# Mutating an antibody against a bacterial PIN domain-containing protein

The target is a bacterial PIN domain-containing protein: MIVVDTNIIAYLLIPGKKTAEAEKVFKRDSQWSSSRLWRSEFRNVLINYLRHEYIDLIQAFDIMNKAELLMKGREFEVPSPAILSTSFNSKCNAYDCEFVVLAKELGVKLITTDKLVLREFPAASISIDAYLSNN

The starting antibody Fv, numbered sequentially along each chain, is: VH: EVKLEESGGGLVQPGGSLKLSCAASGFIMKKYSMSWVRQTPDKRLELVAATRPINDDDYYPDSVKGRFTISRDRAKNTLYLQMSSLKSEDTAMYYCTRDSSFRPSYFDYWGQGTLVTVSA VL: DIVMTQSQKFMSTSVGDRVTVTCKASQNVVNFLAWYQQKPGQSPKGLIYSAIYRYSGVPDRFIGSGSGTDFTLTISNVQSGDLAEYFCQQHFFQQKTFGAGTKLELK

Co-folded model of the target and the binder:
Amino acid sequence: MIVVDTNIIAYLLIPGKKTAEAEKVFKRDSQWSSSRLWRSEFRNVLINYLRHEYIDLIQAFDIMNKAELLMKGREFEVPSPAILSTSFNSKCNAYDCEFVVLAKELGVKLITTDKLVLREFPAASISIDAYLSNN
Amino acid sequence: EVKLEESGGGLVQPGGSLKLSCAASGFIMKKYSMSWVRQTPDKRLELVAATRPINDDDYYPDSVKGRFTISRDRAKNTLYLQMSSLKSEDTAMYYCTRDSSFRPSYFDYWGQGTLVTVSA
Amino acid sequence: DIVMTQSQKFMSTSVGDRVTVTCKASQNVVNFLAWYQQKPGQSPKGLIYSAIYRYSGVPDRFIGSGSGTDFTLTISNVQSGDLAEYFCQQHFFQQKTFGAGTKLELK
Repeated sequence: MIVVDTNIIAYLLIPGKKTAEAEKVFKRDSQWSSSRLWRSEFRNVLINYLRHEYIDLIQAFDIMNKAELLMKGREFEVPSPAILSTSFNSKCNAYDCEFVVLAKELGVKLITTDKLVLREFPAASISIDAYLSNN
Repeated sequence: EVKLEESGGGLVQPGGSLKLSCAASGFIMKKYSMSWVRQTPDKRLELVAATRPINDDDYYPDSVKGRFTISRDRAKNTLYLQMSSLKSEDTAMYYCTRDSSFRPSYFDYWGQGTLVTVSA
Repeated sequence: DIVMTQSQKFMSTSVGDRVTVTCKASQNVVNFLAWYQQKPGQSPKGLIYSAIYRYSGVPDRFIGSGSGTDFTLTISNVQSGDLAEYFCQQHFFQQKTFGAGTKLELK
């Protein structure tokens, strides 16, 4: 089991330069967990694609449904005191700390490409490259 | 009505080149991922190239990477497959396909295919 | 690489029977598996996508099921027009790998 942030989910489901790496992460551990915040952040990614006319609304509904299917049963609420404490004692904002706190509570790593999160929480987080290199 | 019509297949010697075309009608090609899928004589199906509507990375499996190039002409609503350094194992029926537009995606329309034979 | 295994290359059946075609993925593909039908001299035609959803115009006697790595296509009340080759295809990973096919024949 691993925790993923919204960007990792997006790399997997929206084809791009990081998609092959995200596929390798999924092949290594297909038990992806996340904070329910990922839904709100992912919707905002889709809104940006809609406004740039890369997709239409029916396509956006389909992508969101597939993302929800991927994450079904492994989405968690994170307690506000833990988020506020973790964020206040670091340079990371509360949004990023939702994923960090979840990883700490589950006793697993957060997979992320966010350099600030990786620097502030080196025990709780790991980059894609480092994760794929570890055995 | 969505239609896909392939052309440009034929007989070619090993090491040769060939360019396949797929004329599309009934939809705006820009909004969809387009693909080439081949079927070898033993009936095995393989994706050999795919475009993306929203990024500039085309997909190729290792079996053809560096030898095949997918492209499209927006004005003609036409998809192409440029094949080079052809090998006998590239002998197949080549189908033009439309993806359901996003990942996870499936092939919702297929053309009738164009035959490529690579033989000395 | 993702391998899709259809363990039965040929299946014999009779008109009116129920037949089950199997497909196994080498990796978790969630529920993103498609089934295609191919008759001699024709291009493949879509039957099922995302494990369970029928393409437009596909009769309800074609039933897809499964998730993760194990998938089936069940054809109830087999018709003579169903005698074709059936391919599974994962549509989760970019490779979009096909199975080798299962040919349905009359006894």

All structures and binding changes here are computed predictions, not laboratory measurements.

## 1. Light-chain F92K

Does light-chain F92K gain or lose predicted affinity? It loses a great deal. In the starting design, Phe92 of CDR-L3 rests against the target's Leu12, Phe26 and Leu70. With lysine, the model cannot place the antibody reliably. A charged side chain probably suits this greasy patch poorly.

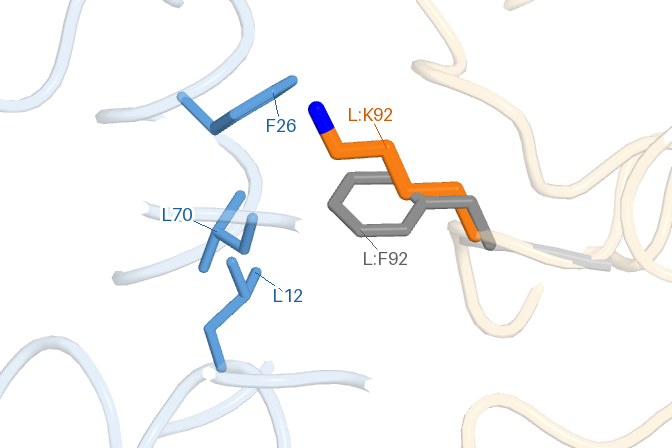
Light-chain F92K is overlaid on the earlier pose beside Leu12, Phe26 and Leu70, with the old side chain gray, the new one orange and target residues blue. The close-ups each come from a single predicted structure, whose polar contacts are dashed; the description keeps to bonds found in a majority of the models.

## 2. Light-chain Q94R

Is modelled binding tighter, looser or the same with light-chain Q94R? Much looser. Gln94, also in CDR-L3, lies against the target's Thr19 and Glu23 and makes a backbone hydrogen bond to Glu23. Arginine might seem a natural partner for glutamate, but no dependable pose emerges. It may be too long for the space.

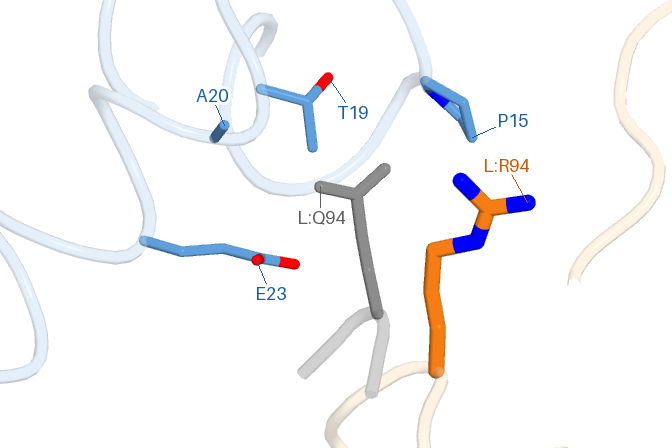
Light-chain Q94R is shown with target Pro15, Thr19, Ala20 and Glu23.

## 3. Heavy-chain F102A

Should heavy-chain F102A go into affinity maturation? It is optional, since predicted binding hardly changes, and the starting design stays. Phe102 in CDR-H3 contacts the target's Ile55 and Ile63, whereas alanine only grazes Asp62. Heavy-chain Pro104 loses its backbone hydrogen bond to target Lys66, but heavy-chain Arg103 picks up Ile63, which may compensate.

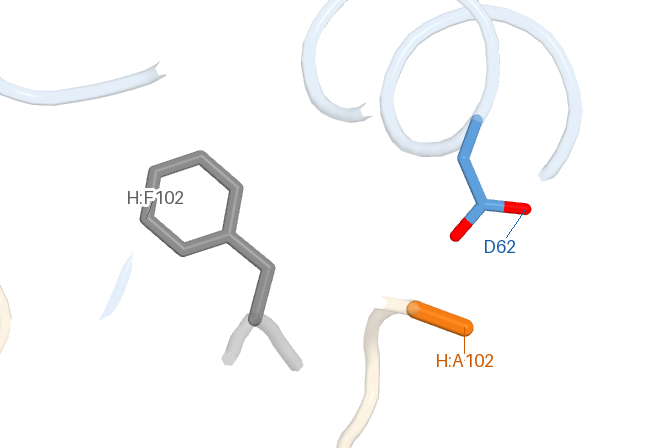
Heavy-chain F102A appears near target Asp62, with the old binder overlaid on the new pose.

## 4. Heavy-chain R103T

Does heavy-chain R103T raise or lower predicted affinity? It raises it, making this the best design so far. Arg103 in CDR-H3 forms a salt bridge with the target's Glu23, hydrogen-bonds to the backbone of Leu12 and touches Pro15. Threonine gives these up and settles against target Ile63. Its compact, branched shape may fit more easily, though the contacts alone do not explain the gain.

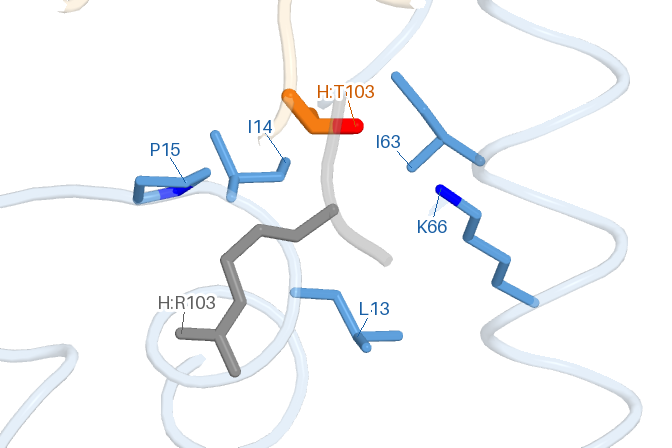
Heavy-chain R103T appears among target Leu13, Ile14, Pro15, Ile63 and Lys66, with the old binder overlaid on the new pose.

## 5. Heavy-chain D57E

What is the verdict on adding heavy-chain D57E? Predicted binding is about the same, so it is not kept. Asp57 in CDR-H2 skims the target's Gly16 and Lys17, and the longer glutamate, still negative, only brushes Lys17. Light-chain Val30 and Asn31 gain contact with target Leu69, to no evident benefit.

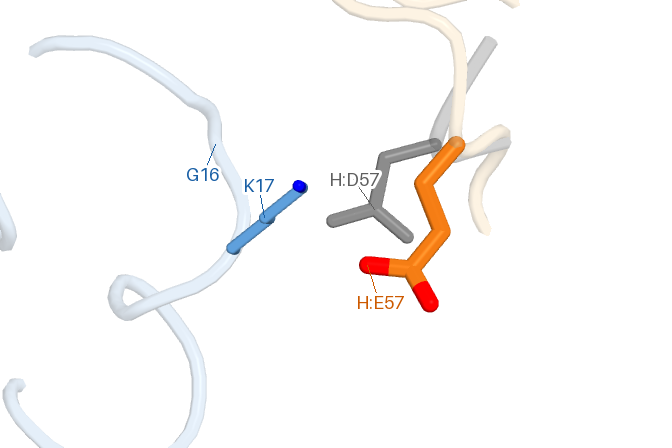
Heavy-chain D57E is shown beside target Gly16 and Lys17.

## 6. Heavy-chain D57W

Is heavy-chain D57W worth carrying forward? There is no need, as modelled binding seems unaffected. Where aspartate hardly reaches the target's loop, the broad tryptophan ring lies against Pro15 and Gly16. Heavy-chain Arg52 also gains a hydrogen bond to the backbone of target Pro15. More contact does not necessarily make a better design.

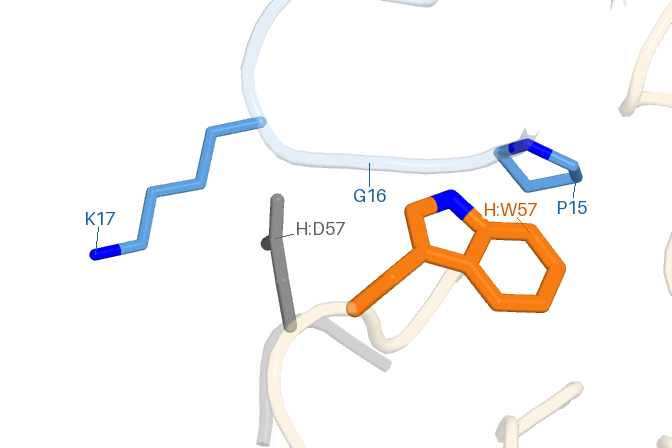
Heavy-chain D57W is shown with target Pro15, Gly16 and Lys17.

## 7. Heavy-chain D57F

Does heavy-chain D57F gain or lose predicted affinity? Neither, and R103T alone remains the best design so far. Phenylalanine turns aspartate's glancing touch on target Gly16 and Lys17 into closer packing. Since acidic and aromatic side chains fare alike, this position probably contributes little.

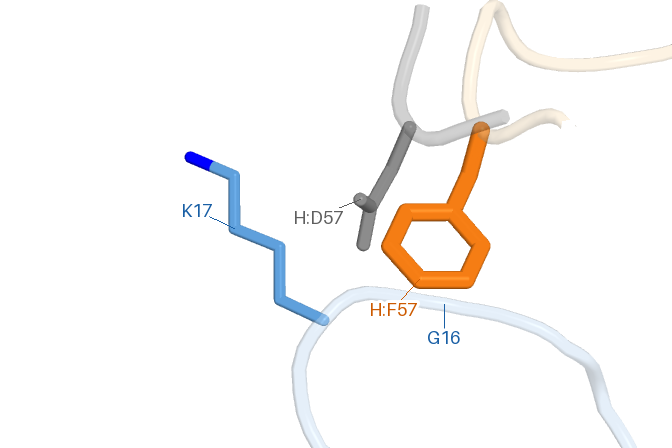
Heavy-chain D57F is shown next to target Gly16 and Lys17.

## 8. Heavy-chain Y32F/F102L

Does heavy-chain Y32F/F102L tighten or loosen modelled binding? It stays about the same, and neither mutation is kept. Tyr32 in CDR-H1 just reaches the target's Gln59, while phenylalanine, lacking the hydroxyl, makes no lasting contact. Leu102 holds target Ile55 but lets go of Ile63. Elsewhere, heavy-chain Asn55 meets target Gly16 and heavy-chain Pro104 meets Leu13, so small losses and gains may cancel.

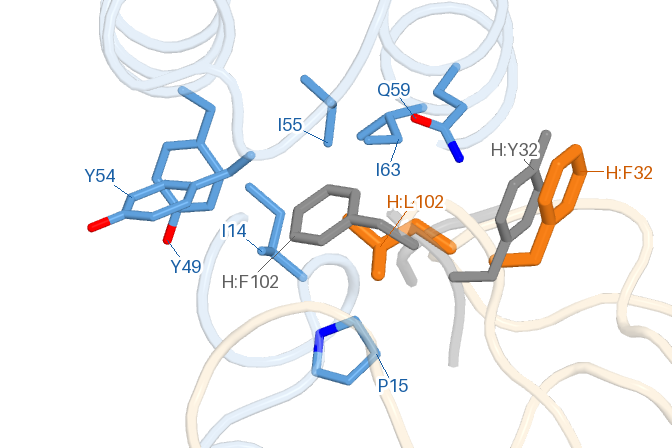
Heavy-chain Y32F/F102L is shown with target residues including Tyr49, Ile55, Gln59 and Ile63.

## 9. Heavy-chain S100G/F102L

Should heavy-chain S100G/F102L go into affinity maturation? It is optional, with predicted binding little changed, and the pair is set aside. Neither serine nor glycine at CDR-H3 position 100 engages the target consistently. Leu102 now covers the target's Ile55 and Ile63, as phenylalanine does, and adds Gln59. An aromatic ring seems unnecessary here.

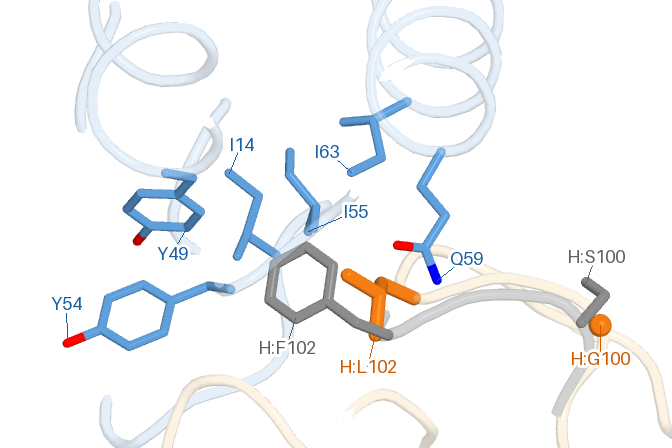
Heavy-chain S100G/F102L is shown with target residues including Ile55, Gln59 and Ile63.

## 10. Heavy-chain S105K/light-chain F92H

Does heavy-chain S105K/light-chain F92H gain or lose predicted affinity? It loses affinity and is dropped. Ser105 in CDR-H3 only grazes target Lys66, whereas Lys105 forms a salt bridge with Asp62. Light-chain His91 also gains a backbone hydrogen bond to target Lys66. However, the more polar His92 retains the target's Phe26 while losing Leu12 and Leu70. That lost packing is a plausible cause, consistent with F92K, but this design cannot separate the mutations.

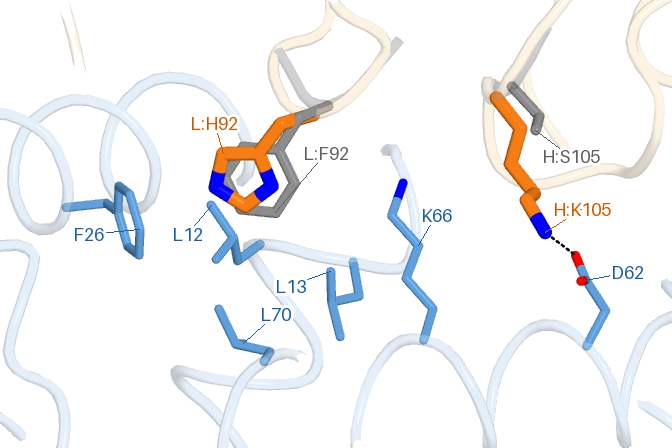
Heavy-chain S105K/light-chain F92H is shown with target Leu12, Leu13, Phe26, Asp62, Lys66 and Leu70.

## 11. Heavy-chain R52I/light-chain F93Q

Is modelled binding tighter, looser or the same with heavy-chain R52I/light-chain F93Q? Far looser, so both are discarded. Arg52 in CDR-H2 leans on the target's Pro15, which the shorter isoleucine scarcely reaches. Phe93 in CDR-L3 spans target Glu23, Phe26 and Lys27, but glutamine keeps only Glu23. Light-chain Gln94 also loses its packing against that glutamate. Both mutations remove contact, and either could be responsible.

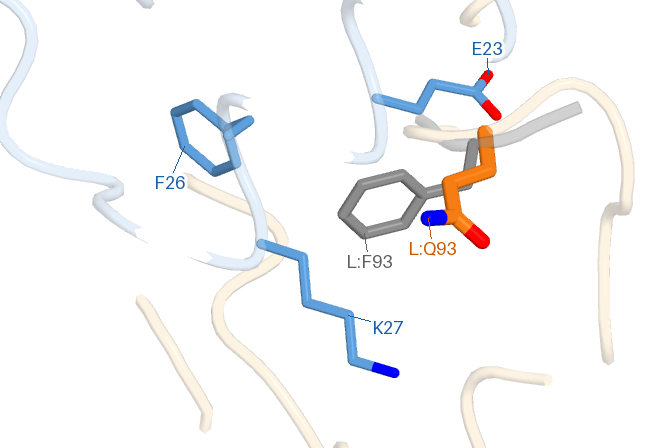
Light-chain F93Q is shown with target Glu23, Phe26 and Lys27.

## 12. Heavy-chain F102P

Does heavy-chain F102P belong in affinity maturation? Yes, it is predicted to boost binding and joins R103T in the best design so far. Proline keeps phenylalanine's contacts with target Ile55 and Ile63 and adds Gln59. Heavy-chain Ile54 trades target Tyr54 for Ile14 and Ile55, while heavy-chain Asn55 reaches Gly16. Leucine touches the same residues as proline in design 9 without a gain, so proline's restraint of the loop backbone may be what helps.

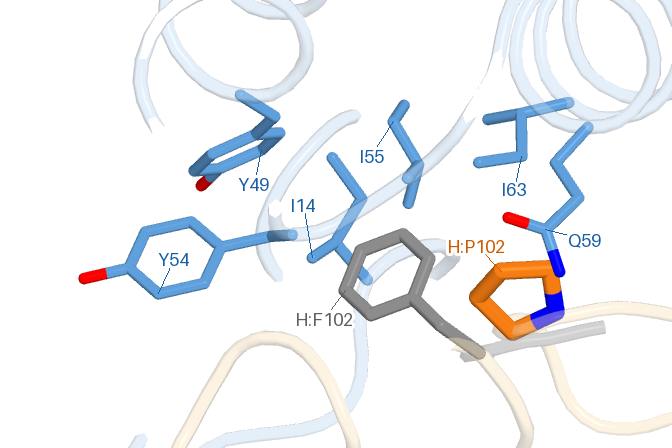
Heavy-chain F102P is shown with target Ile14, Tyr49, Tyr54, Ile55, Gln59 and Ile63.

## 13. Light-chain Q94V

Does light-chain Q94V raise or lower predicted affinity? It lowers it, so glutamine stays. Valine preserves the packing and backbone hydrogen bond with target Glu23 but no longer reaches Thr19. Heavy-chain Ile54 also shifts from target Ile14 back to Tyr54. With arginine faring poorly too, the site may prefer a neutral, polar side chain of intermediate length.

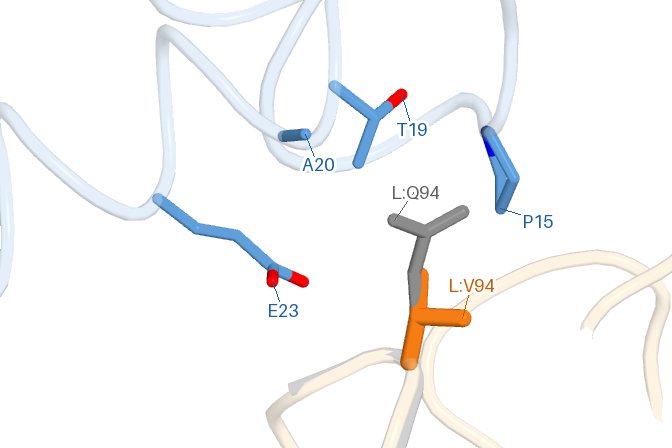
Light-chain Q94V is shown with target Pro15, Thr19, Ala20 and Glu23.

## 14. Light-chain V30W

What is the verdict on light-chain V30W? Predicted binding is much looser, and the mutation is dropped. Val30 in CDR-L1 lightly touches the target's Phe26 and Leu70, and tryptophan presses against both. Light-chain Phe92 gains target Leu13, and heavy-chain Ile54 regains Tyr54. But heavy-chain Lys31 loses its backbone hydrogen bond to target Gln59, heavy-chain Pro102 loses Ile63, and light-chain Ile2 loses Lys27. The bulky ring may lever the antibody out of position.

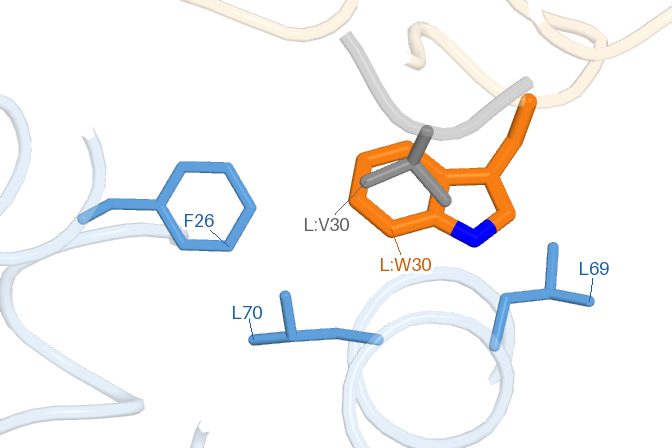
Light-chain V30W is shown with target Phe26, Leu69 and Leu70.

## 15. Heavy-chain P104W/light-chain N31V

Should heavy-chain P104W/light-chain N31V go into affinity maturation? Yes, the pair is predicted to strengthen binding, and both are kept. In the best design so far, Pro104 of CDR-H3 rests on target Pro15. Tryptophan spreads across Leu12, Leu13, Ile14, Pro15 and Thr19 and makes a backbone hydrogen bond to Lys66. Position 31 in CDR-L1 only brushes target Leu69, as either asparagine or valine.

Heavy-chain Ile54 and Asp57 gain target Pro15, and heavy-chain Asn55 hydrogen-bonds to target Tyr49, while their neighboring contacts with target Ile14 and Gly16 are lost. Tryptophan's broad hydrophobic coverage is a likely explanation for the gain, but neither mutation is tested alone.

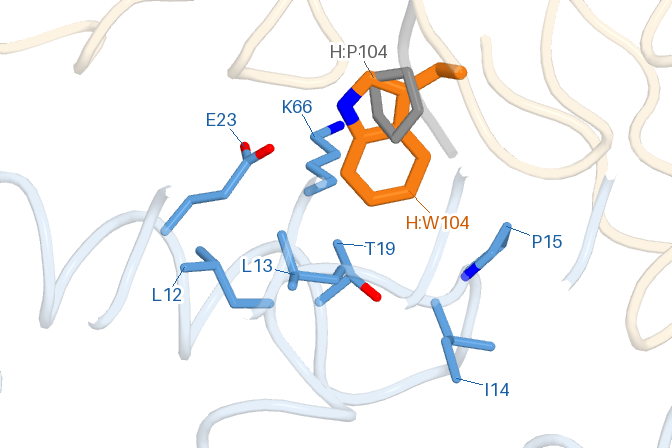
Heavy-chain P104W is shown with target Leu12, Leu13, Ile14, Pro15, Thr19, Glu23 and Lys66.

## What the target wants from a binder

The overall best design carries heavy-chain F102P/R103T/P104W and light-chain N31V. It has a confidently modelled interface and is predicted to bind far better than the start.

Its sequence is: VH: EVKLEESGGGLVQPGGSLKLSCAASGFIMKKYSMSWVRQTPDKRLELVAATRPINDDDYYPDSVKGRFTISRDRAKNTLYLQMSSLKSEDTAMYYCTRDSSPTWSYFDYWGQGTLVTVSA VL: DIVMTQSQKFMSTSVGDRVTVTCKASQNVVVFLAWYQQKPGQSPKGLIYSAIYRYSGVPDRFIGSGSGTDFTLTISNVQSGDLAEYFCQQHFFQQKTFGAGTKLELK

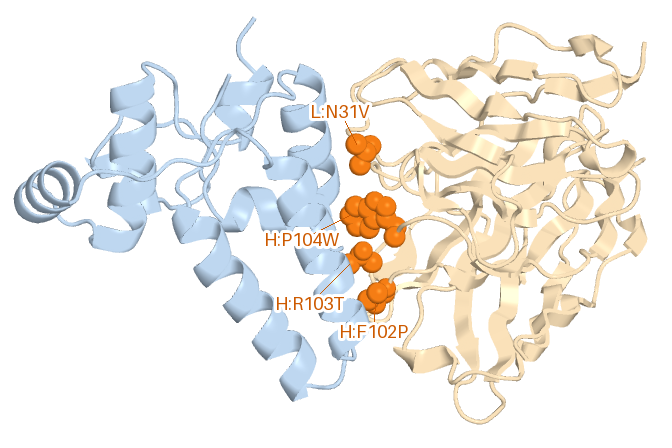
The final complex shows the target in pale blue, the binder in pale orange and the mutated side chains as orange spheres.

In heavy-chain CDR-H3, the predictions favor compact Pro102 and Thr103 against the target's Ile55, Gln59 and Ile63, followed by a large aromatic, Trp104, along target Leu12 to Pro15. Heavy-chain Arg52, Ile54 and Asn55 add contacts around target Pro15 and Tyr49, while heavy-chain position 57 tolerates varied chemistry.

On the light chain, they favor hydrophobic Phe92 against target Leu12, Phe26 and Leu70, neutral Gln94 beside Thr19 and Glu23, and a small residue at position 30. Light-chain Phe93 and heavy-chain Arg52 are best retained, although they are only changed together.

The predictions argue against positive charge at light-chain 92 or 94, shortening light-chain 94 to valine, and bulk at light-chain 30. They also caution against chasing salt bridges: on this target, well-fitted hydrophobic packing appears to matter more.